User: The target is Piso0_002136 from Pichia sorbitophila.

Target sequence: MFEFIKSWFQAEPVPESIKTEVKSLVDTNNIMVFSKSYCPYCQSTKSLLDKYSKNYKVVELDEVDNGSVMQRALQEMTGQRTVPNVFINKKHIGGNSDLQSLQAKGALASLIK

Starting minibinder: EERKRELAKLYKEYLEEEFGIDLDPYFDKLTADEIEEVFMLYMRTRSPRKVMDLIMRRIREKQ

Backbone model:
Amino acid sequence: MFEFIKSWFQAEPVPESIKTEVKSLVDTNNIMVFSKSYCPYCQSTKSLLDKYSKNYKVVELDEVDNGSVMQRALQEMTGQRTVPNVFINKKHIGGNSDLQSLQAKGALASLIK
Amino acid sequence: EERKRELAKLYKEYLEEEFGIDLDPYFDKLTADEIEEVFMLYMRTRSPRKVMDLIMRRIREKQ
Repeated sequence: MFEFIKSWFQAEPVPESIKTEVKSLVDTNNIMVFSKSYCPYCQSTKSLLDKYSKNYKVVELDEVDNGSVMQRALQEMTGQRTVPNVFINKKHIGGNSDLQSLQAKGALASLIK
Repeated sequence: EERKRELAKLYKEYLEEEFGIDLDPYFDKLTADEIEEVFMLYMRTRSPRKVMDLIMRRIREKQ
């Protein structure tokens, strides 16, 4: 608990350019997935999306220089700090469980279209 | 045993902050001893990839 709070207070502010980059990724891709390459639920999300469309964009936050700062920007924008973090048609969908729930309800295909 | 459970909660919270991943679905399947094992691996290696590999291996062993 203390280490979490300490980390939050010691982090540098998210630069405006990073917020703009994250917003641009969301605005220019119909399906945007923020991911980490070592995350099993990120793989599950990709596998689910593969059933509907091959035209989703992935950013692997562990493989880009500004990944941790982008993740903080996503938390500011959405309240979600975890990956996978998914947007469809500019709307924040959530994580893997949110996508699986939409699929179980039969609602995912229409959102993707 | 109670103290191990309390420490396991702190280990999980620390690793969740470090990884930016919700670890509840994985740690719900692990014992307190296994949670300590994965935490010590992270302290030794500072590698989230190695830690997630170990977590998934321990979960598979429970199948």

Advisor: Every structure and binding outcome here comes from a prediction model, and none is measured in an assay.

User: The first step is E17D/F19Y. In the binder's first helix, E17 grazes the target's S7 and R81, and F19 hydrogen-bonds to the backbone-accessible site at its K36. Tighter or looser binding afterward?

Advisor: Looser, by prediction, and the variant cannot be placed reliably on the target. Either the shorter acid or the added hydroxyl could be responsible. The starting sequence remains the working design.

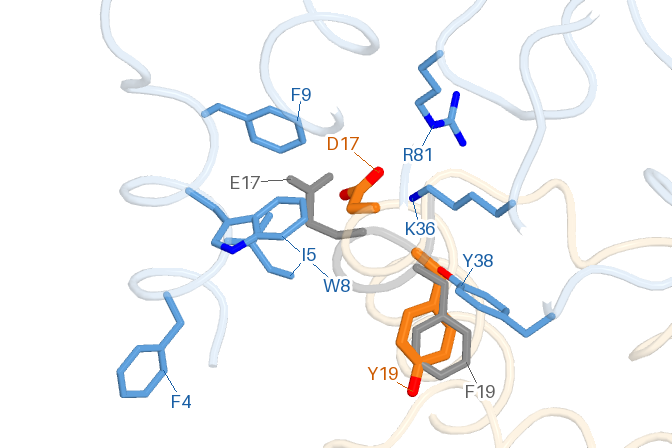
E17D/F19Y near the target's K36, Y38 and R81, with old side chains gray, new ones orange and target residues blue. Throughout, dashed lines are the polar contacts of just the one model drawn; the text goes by what most predictions agree on, which may be fewer bonds.

User: Does L10E/F19H leave binding unchanged? The binder's L10 has no lasting target contact, and F19 has that bond to K36.

Advisor: No, predicted binding goes down, again without a dependable arrangement. Both mutations make a hydrophobic residue more polar, which might disturb the helix or the interface, but their effects cannot be separated.

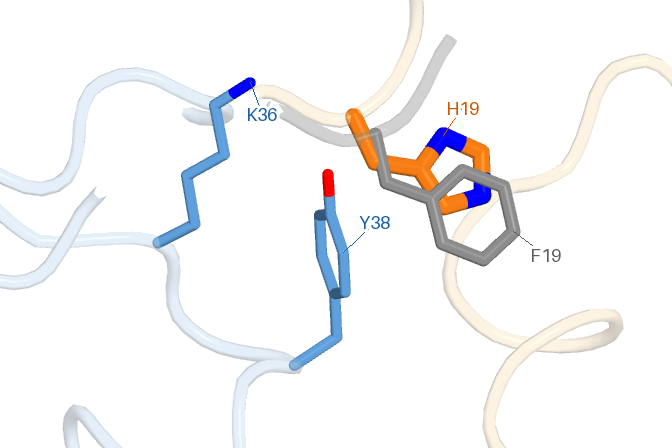
F19H beside the target's K36 and Y38.

User: P48, in the binder's fourth helix, rests against the target's Y38. Would P48R strengthen the grip?

Advisor: No, it weakens the modelled grip, and no convincing complex forms. A compact, rigid proline probably fits against that aromatic ring better than a long, charged arginine.

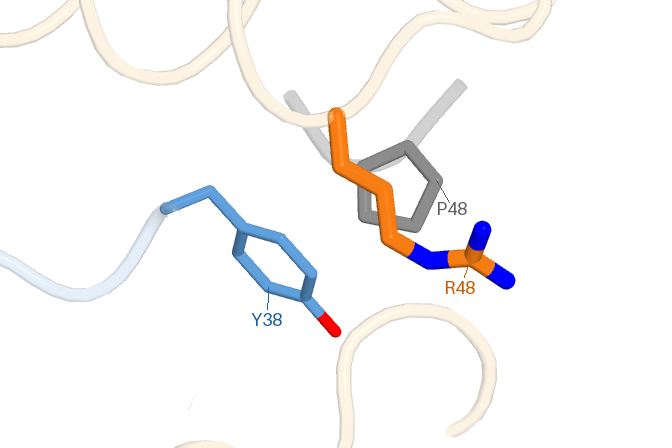
P48R next to the target's Y38.

User: Y26, in the binder's second helix, lies against the target's P40 and Y41 and hydrogen-bonds to the Y41 backbone. Does the Y26L variant bind more tightly than the working design?

Advisor: Yes, far more tightly in the prediction, so Y26L is carried forward. Leucine keeps only the packing on Y41, but the binder's neighboring loop gains: I21 now reaches the target's Y41 and V83, and D22 makes a backbone hydrogen bond with Y41. The smaller side chain seems to let that loop settle in.

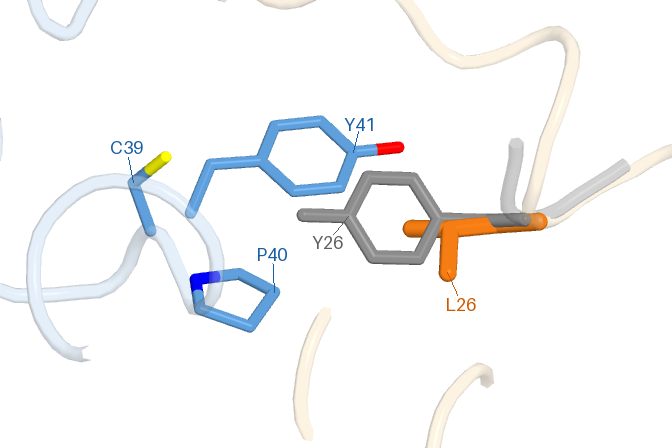
Y26L with the target's C39, P40 and Y41.

User: That leucine now leans on the target's Y41. Tighter or looser after L26F?

Advisor: Looser, the model says. Phenylalanine touches both P40 and Y41, but the binder's G20 loses its backbone bond with the target's Q71, and I21 leaves V83. As with tyrosine, a ring here appears to keep the loop from seating fully. Leucine stays.

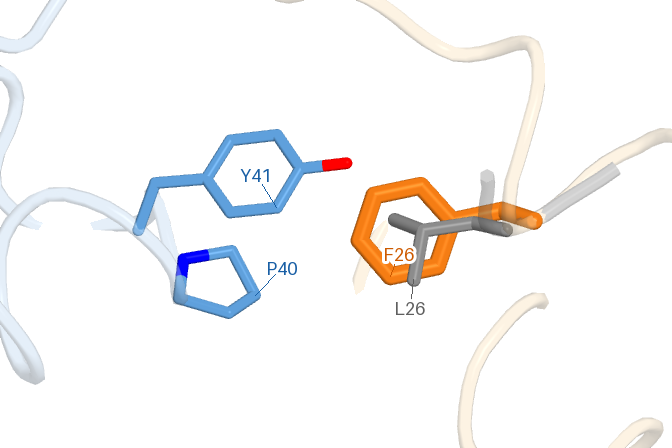
L26F with the target's P40 and Y41.

User: In the working design, E17 forms a salt bridge with the target's R81. Does E17W leave binding unchanged?

Advisor: Yes, computed binding is about the same, and the mutation is not kept. Tryptophan lies against the target's K6 and R81 and makes a backbone hydrogen bond with R81. Those gains may simply offset the loss of the salt bridge and of the loop's contacts with Q71 and V83.

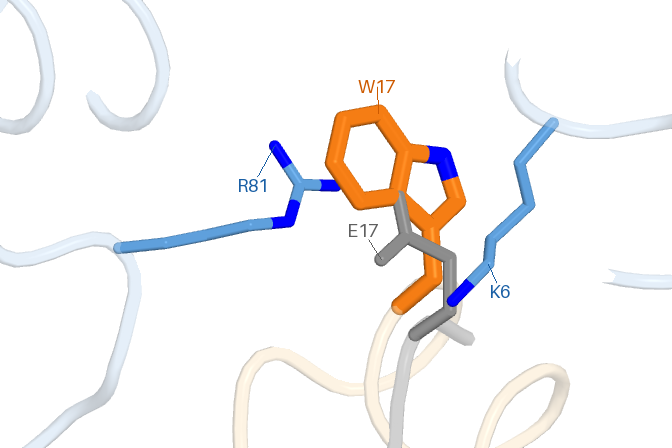
E17W near the target's K6 and R81.

User: Would F19L/D22E strengthen the grip? The binder's F19 and D22 make backbone hydrogen bonds with the target's K36 and Y41, respectively.

Advisor: No, the predicted grip is far weaker. L19 keeps the K36 bond and adds one with Y38, but E22 only skims Y41 and T82, and the binder's I21 comes off V83. The longer acid may unsettle the loop, though neither mutation is tested alone.

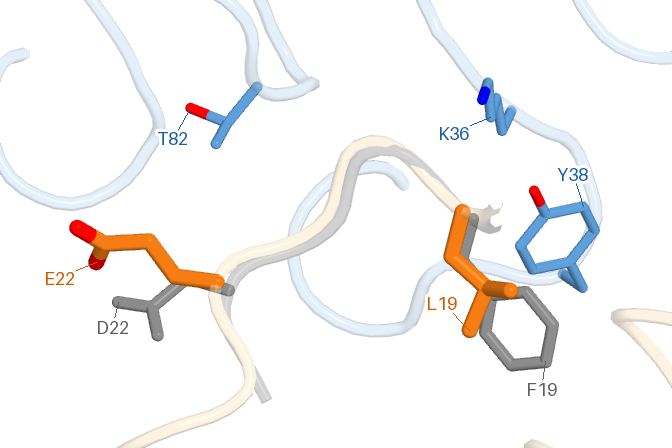
F19L/D22E with the target's K36, Y38 and T82.

User: Next is D22W/P48Y, replacing the aspartate bonded to the target's Y41 and the proline against its Y38. Does this variant bind more tightly?

Advisor: No, it is expected to bind far less tightly, and its position on the target is uncertain. Two large rings replace small residues, so crowding at either site is plausible.

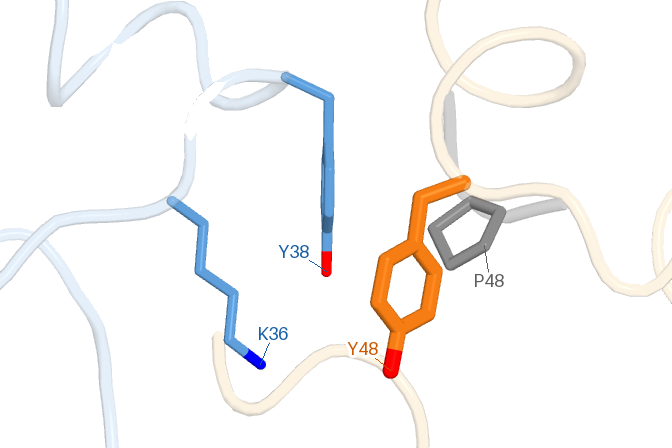
P48Y near the target's K36 and Y38, with the variant overlaid on the earlier design's pose.

User: E17W/M52V changes the glutamate paired with the target's R81 and a fourth-helix methionine that covers its P40. Tighter or looser?

Advisor: Looser, as modelled. W17 sits against the target's W8 and R81, V52 still touches P40, and the binder's Y14 picks up F4, while I21 loses V83. Since E17W alone is roughly neutral, suspicion falls on valine, which is shorter than methionine and less comfortable in a helix.

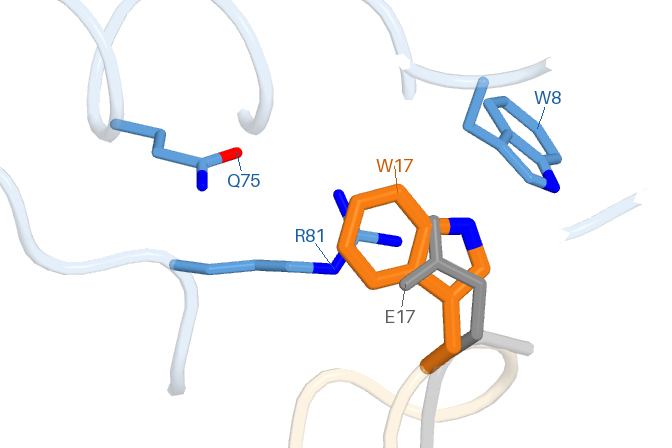
E17W with the target's W8, Q75 and R81.

User: Does E17W/P25E leave binding unchanged? E17 has its salt bridge, and P25, in the second helix, hardly reaches the target's Y41.

Advisor: No, predicted binding goes up, and both mutations join the working design. E25 hydrogen-bonds to Y41, while W17 packs against the target's W8 and R81 and makes its backbone bond with R81. The gain comes despite the binder's G20, I21 and D22 losing contacts with Q71, V83 and Y41, respectively. With E17W neutral alone, the new glutamate probably makes the difference, perhaps in concert with the tryptophan.

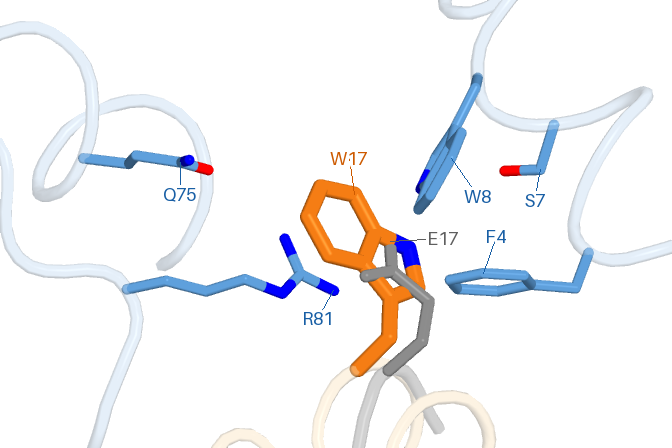
E17W among the target's F4, W8 and R81.

User: The binder's E18 brushes the target's K36, and G20 in the loop pairs backbone to backbone with V83. Would E18D/G20Q strengthen the grip?

Advisor: No, the computed grip weakens greatly. D18 still brushes K36, and Q20 keeps the V83 bond while adding packing on the target's Q71 and R81, so the contacts do not explain the drop. The loop may need glycine's flexibility, but the pair leaves that open.

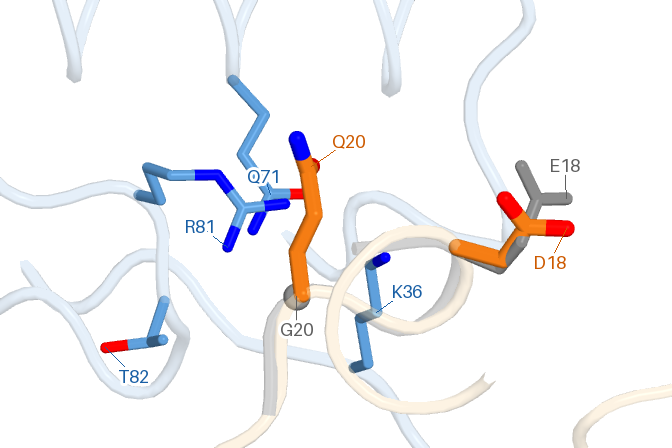
E18D/G20Q with the target's K36, Q71, R81 and T82.

User: The binder's R49 hydrogen-bonds to the target's S37, lies on Y38 and forms a salt bridge with D62, while M52 covers P40. Does R49S/M52G bind more tightly than the working design?

Advisor: No, far less tightly by prediction, with no trustworthy placement. The pair removes a charge and much of the fourth helix's contact surface, and glycine may also loosen the helix.

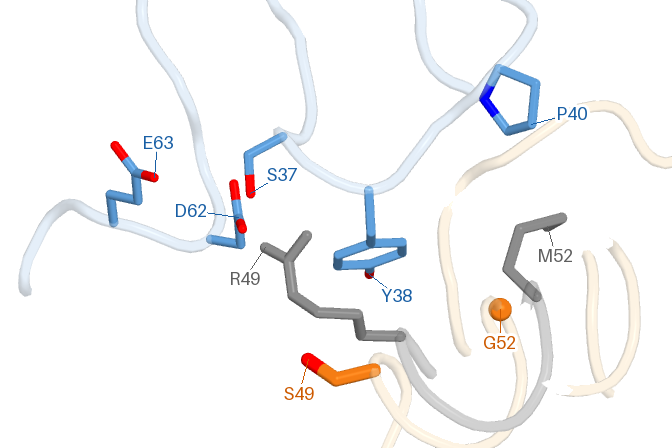
R49S/M52G facing the target's S37, Y38, P40 and D62.

User: The binder's F19 now packs on the target's Y38 as well as bonding to K36, and I21 touches Y38, C39 and Y41. Tighter or looser after F19L/I21F?

Advisor: Tighter, the model predicts, and both are carried forward. L19 keeps those contacts and adds a backbone bond with Y38. F21 spreads across Y38, C39, P40, Y41 and V83, although the binder's R49 slips off Y38. The ring plausibly fills this hydrophobic patch better, with leucine perhaps making room, but neither earns the credit alone.

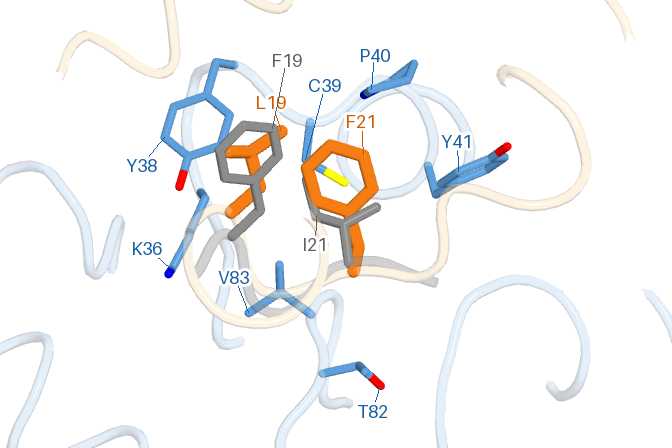
F19L/I21F with the target's K36, Y38, C39, P40, Y41 and V83.

User: Does L19E/L26T leave binding unchanged? L19 holds the target's K36 and Y38, while L26 now only just meets P40 and Y41.

Advisor: No, expected binding falls sharply, and the model finds no reliable fit. Glutamate puts a charge where leucine packs on a ring, and threonine may support the second helix poorly. Either could matter.

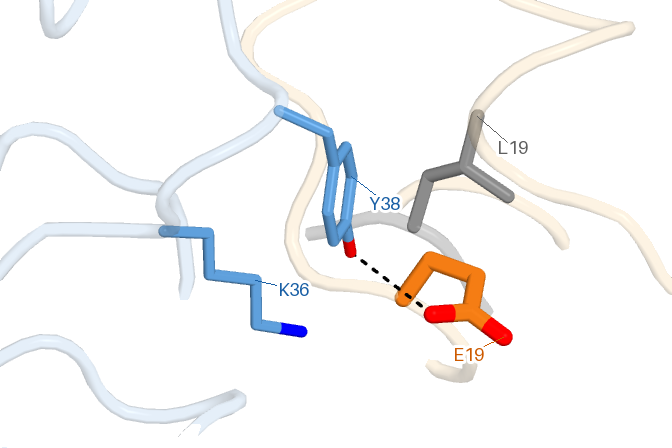
L19E beside the target's K36 and Y38.

User: Would R49K strengthen the grip? The arginine still bonds to the target's S37 and pairs with D62.

Advisor: No, modelled binding stays roughly where it was, so arginine remains. Lysine gives up both polar contacts and lies against Y38 instead. That suggests the salt bridge is dispensable when another long, positive side chain takes over.

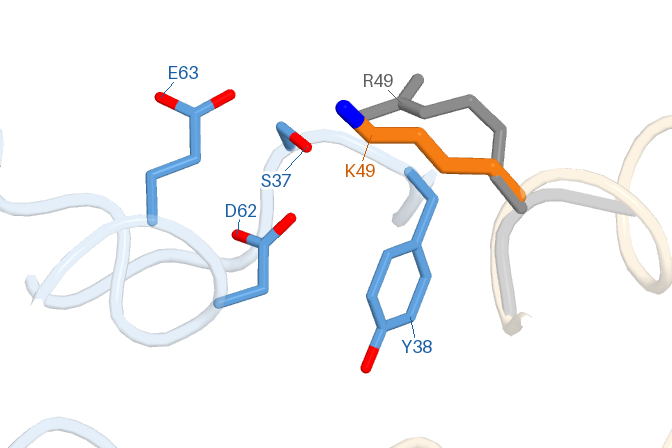
R49K near the target's S37, Y38, D62 and E63.

User: F21T/M43H replaces the ring spanning the target's Y38 to Y41 and V83, plus a third-helix methionine with no regular target contact. Does it bind more tightly?

Advisor: No, far less tightly in the prediction. T21 trades all that packing for a hydrogen bond to the V83 backbone, and H43 stays clear of the target. The binder's L26 and R49 gain packing on Y41 and Y38, respectively. Uncovering the hydrophobic patch is the likely cost, though H43 could affect the fold.

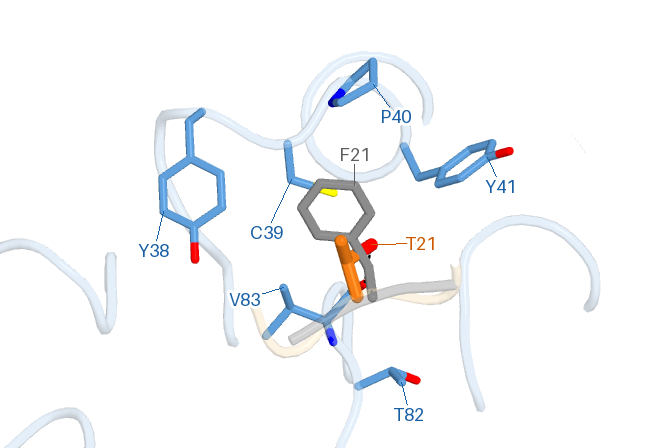
F21T with the target's Y38, C39, P40, Y41 and V83.

User: S47, in the loop before the binder's fourth helix, makes no consistent contact. Tighter or looser after S47D?

Advisor: Neither, really, as computed. Aspartate also stays off the target, which probably explains the tolerance. The working design keeps serine.

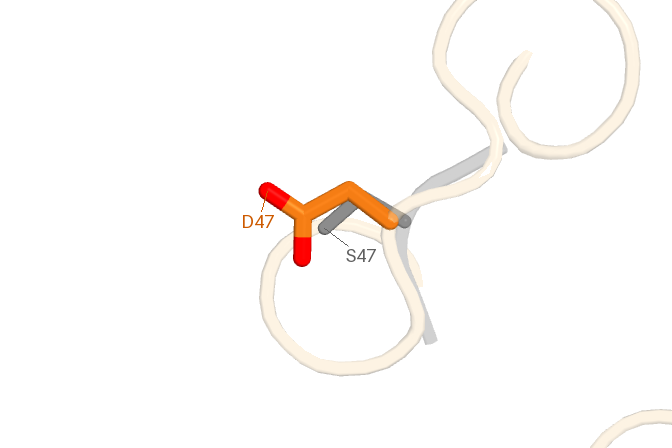
S47D, with no target residue close enough to be drawn.

User: Does F21W/M52F leave binding unchanged? F21 covers the hydrophobic patch, and M52 now touches the target's Y38 and P40.

Advisor: No, predicted binding drops steeply, and no credible complex emerges. Both residues grow bulkier over the same stretch of target, so together they may overfill it.

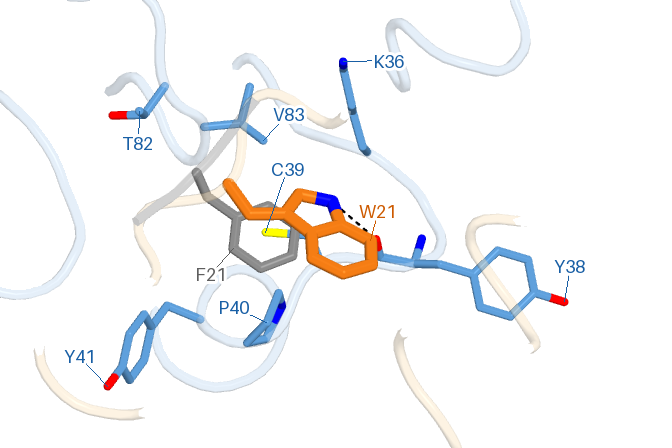
F21W with the target's Y38, C39, P40, Y41 and V83.

User: Which design comes out best overall?

Advisor: The one carrying E17W/F19L/I21F/P25E/Y26L. It is predicted to bind far better than the start, with a confidently modelled interface.

Its sequence: EERKRELAKLYKEYLEWELGFDLDELFDKLTADEIEEVFMLYMRTRSPRKVMDLIMRRIREKQ

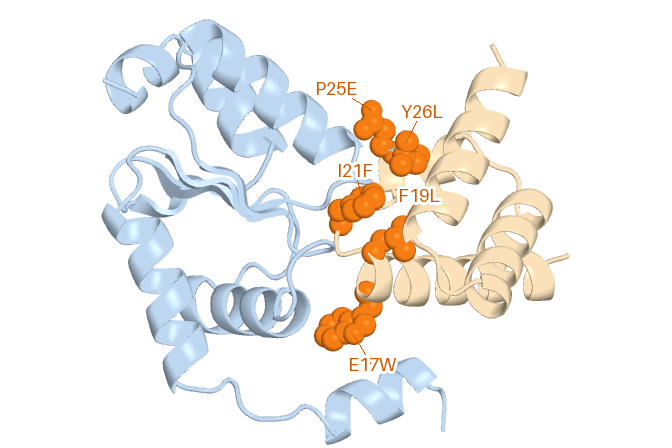
The final complex, with the target pale blue, the binder pale orange and side chains that differ from the start as orange spheres.

User: What does this target want from a binder?

Advisor: The predictions favor hydrophobic cover of the target's Y38 to Y41 and V83, framed by hydrogen bonds. On the binder, F21 supplies the central ring, L19 packs on Y38 and makes backbone bonds with K36 and Y38, and G20 pairs with the V83 backbone. E25 offers a hydrogen bond to Y41, and position 26 does better with leucine than with an aromatic ring. W17 lies against the target's F4, W8 and R81, though it brings no predicted gain alone.

In the binder's fourth helix, the predictions favor compact P48 against Y38, flexible M52 over Y38 and P40, and either arginine or lysine at 49.

They disfavor arginine at 48 and, mostly on the evidence of paired mutations, polar residues at 19, small polar or oversized ones at 21, replacing G20 or D22 with something larger, and shrinking or enlarging M52. Extra contacts alone do not guarantee better predicted binding.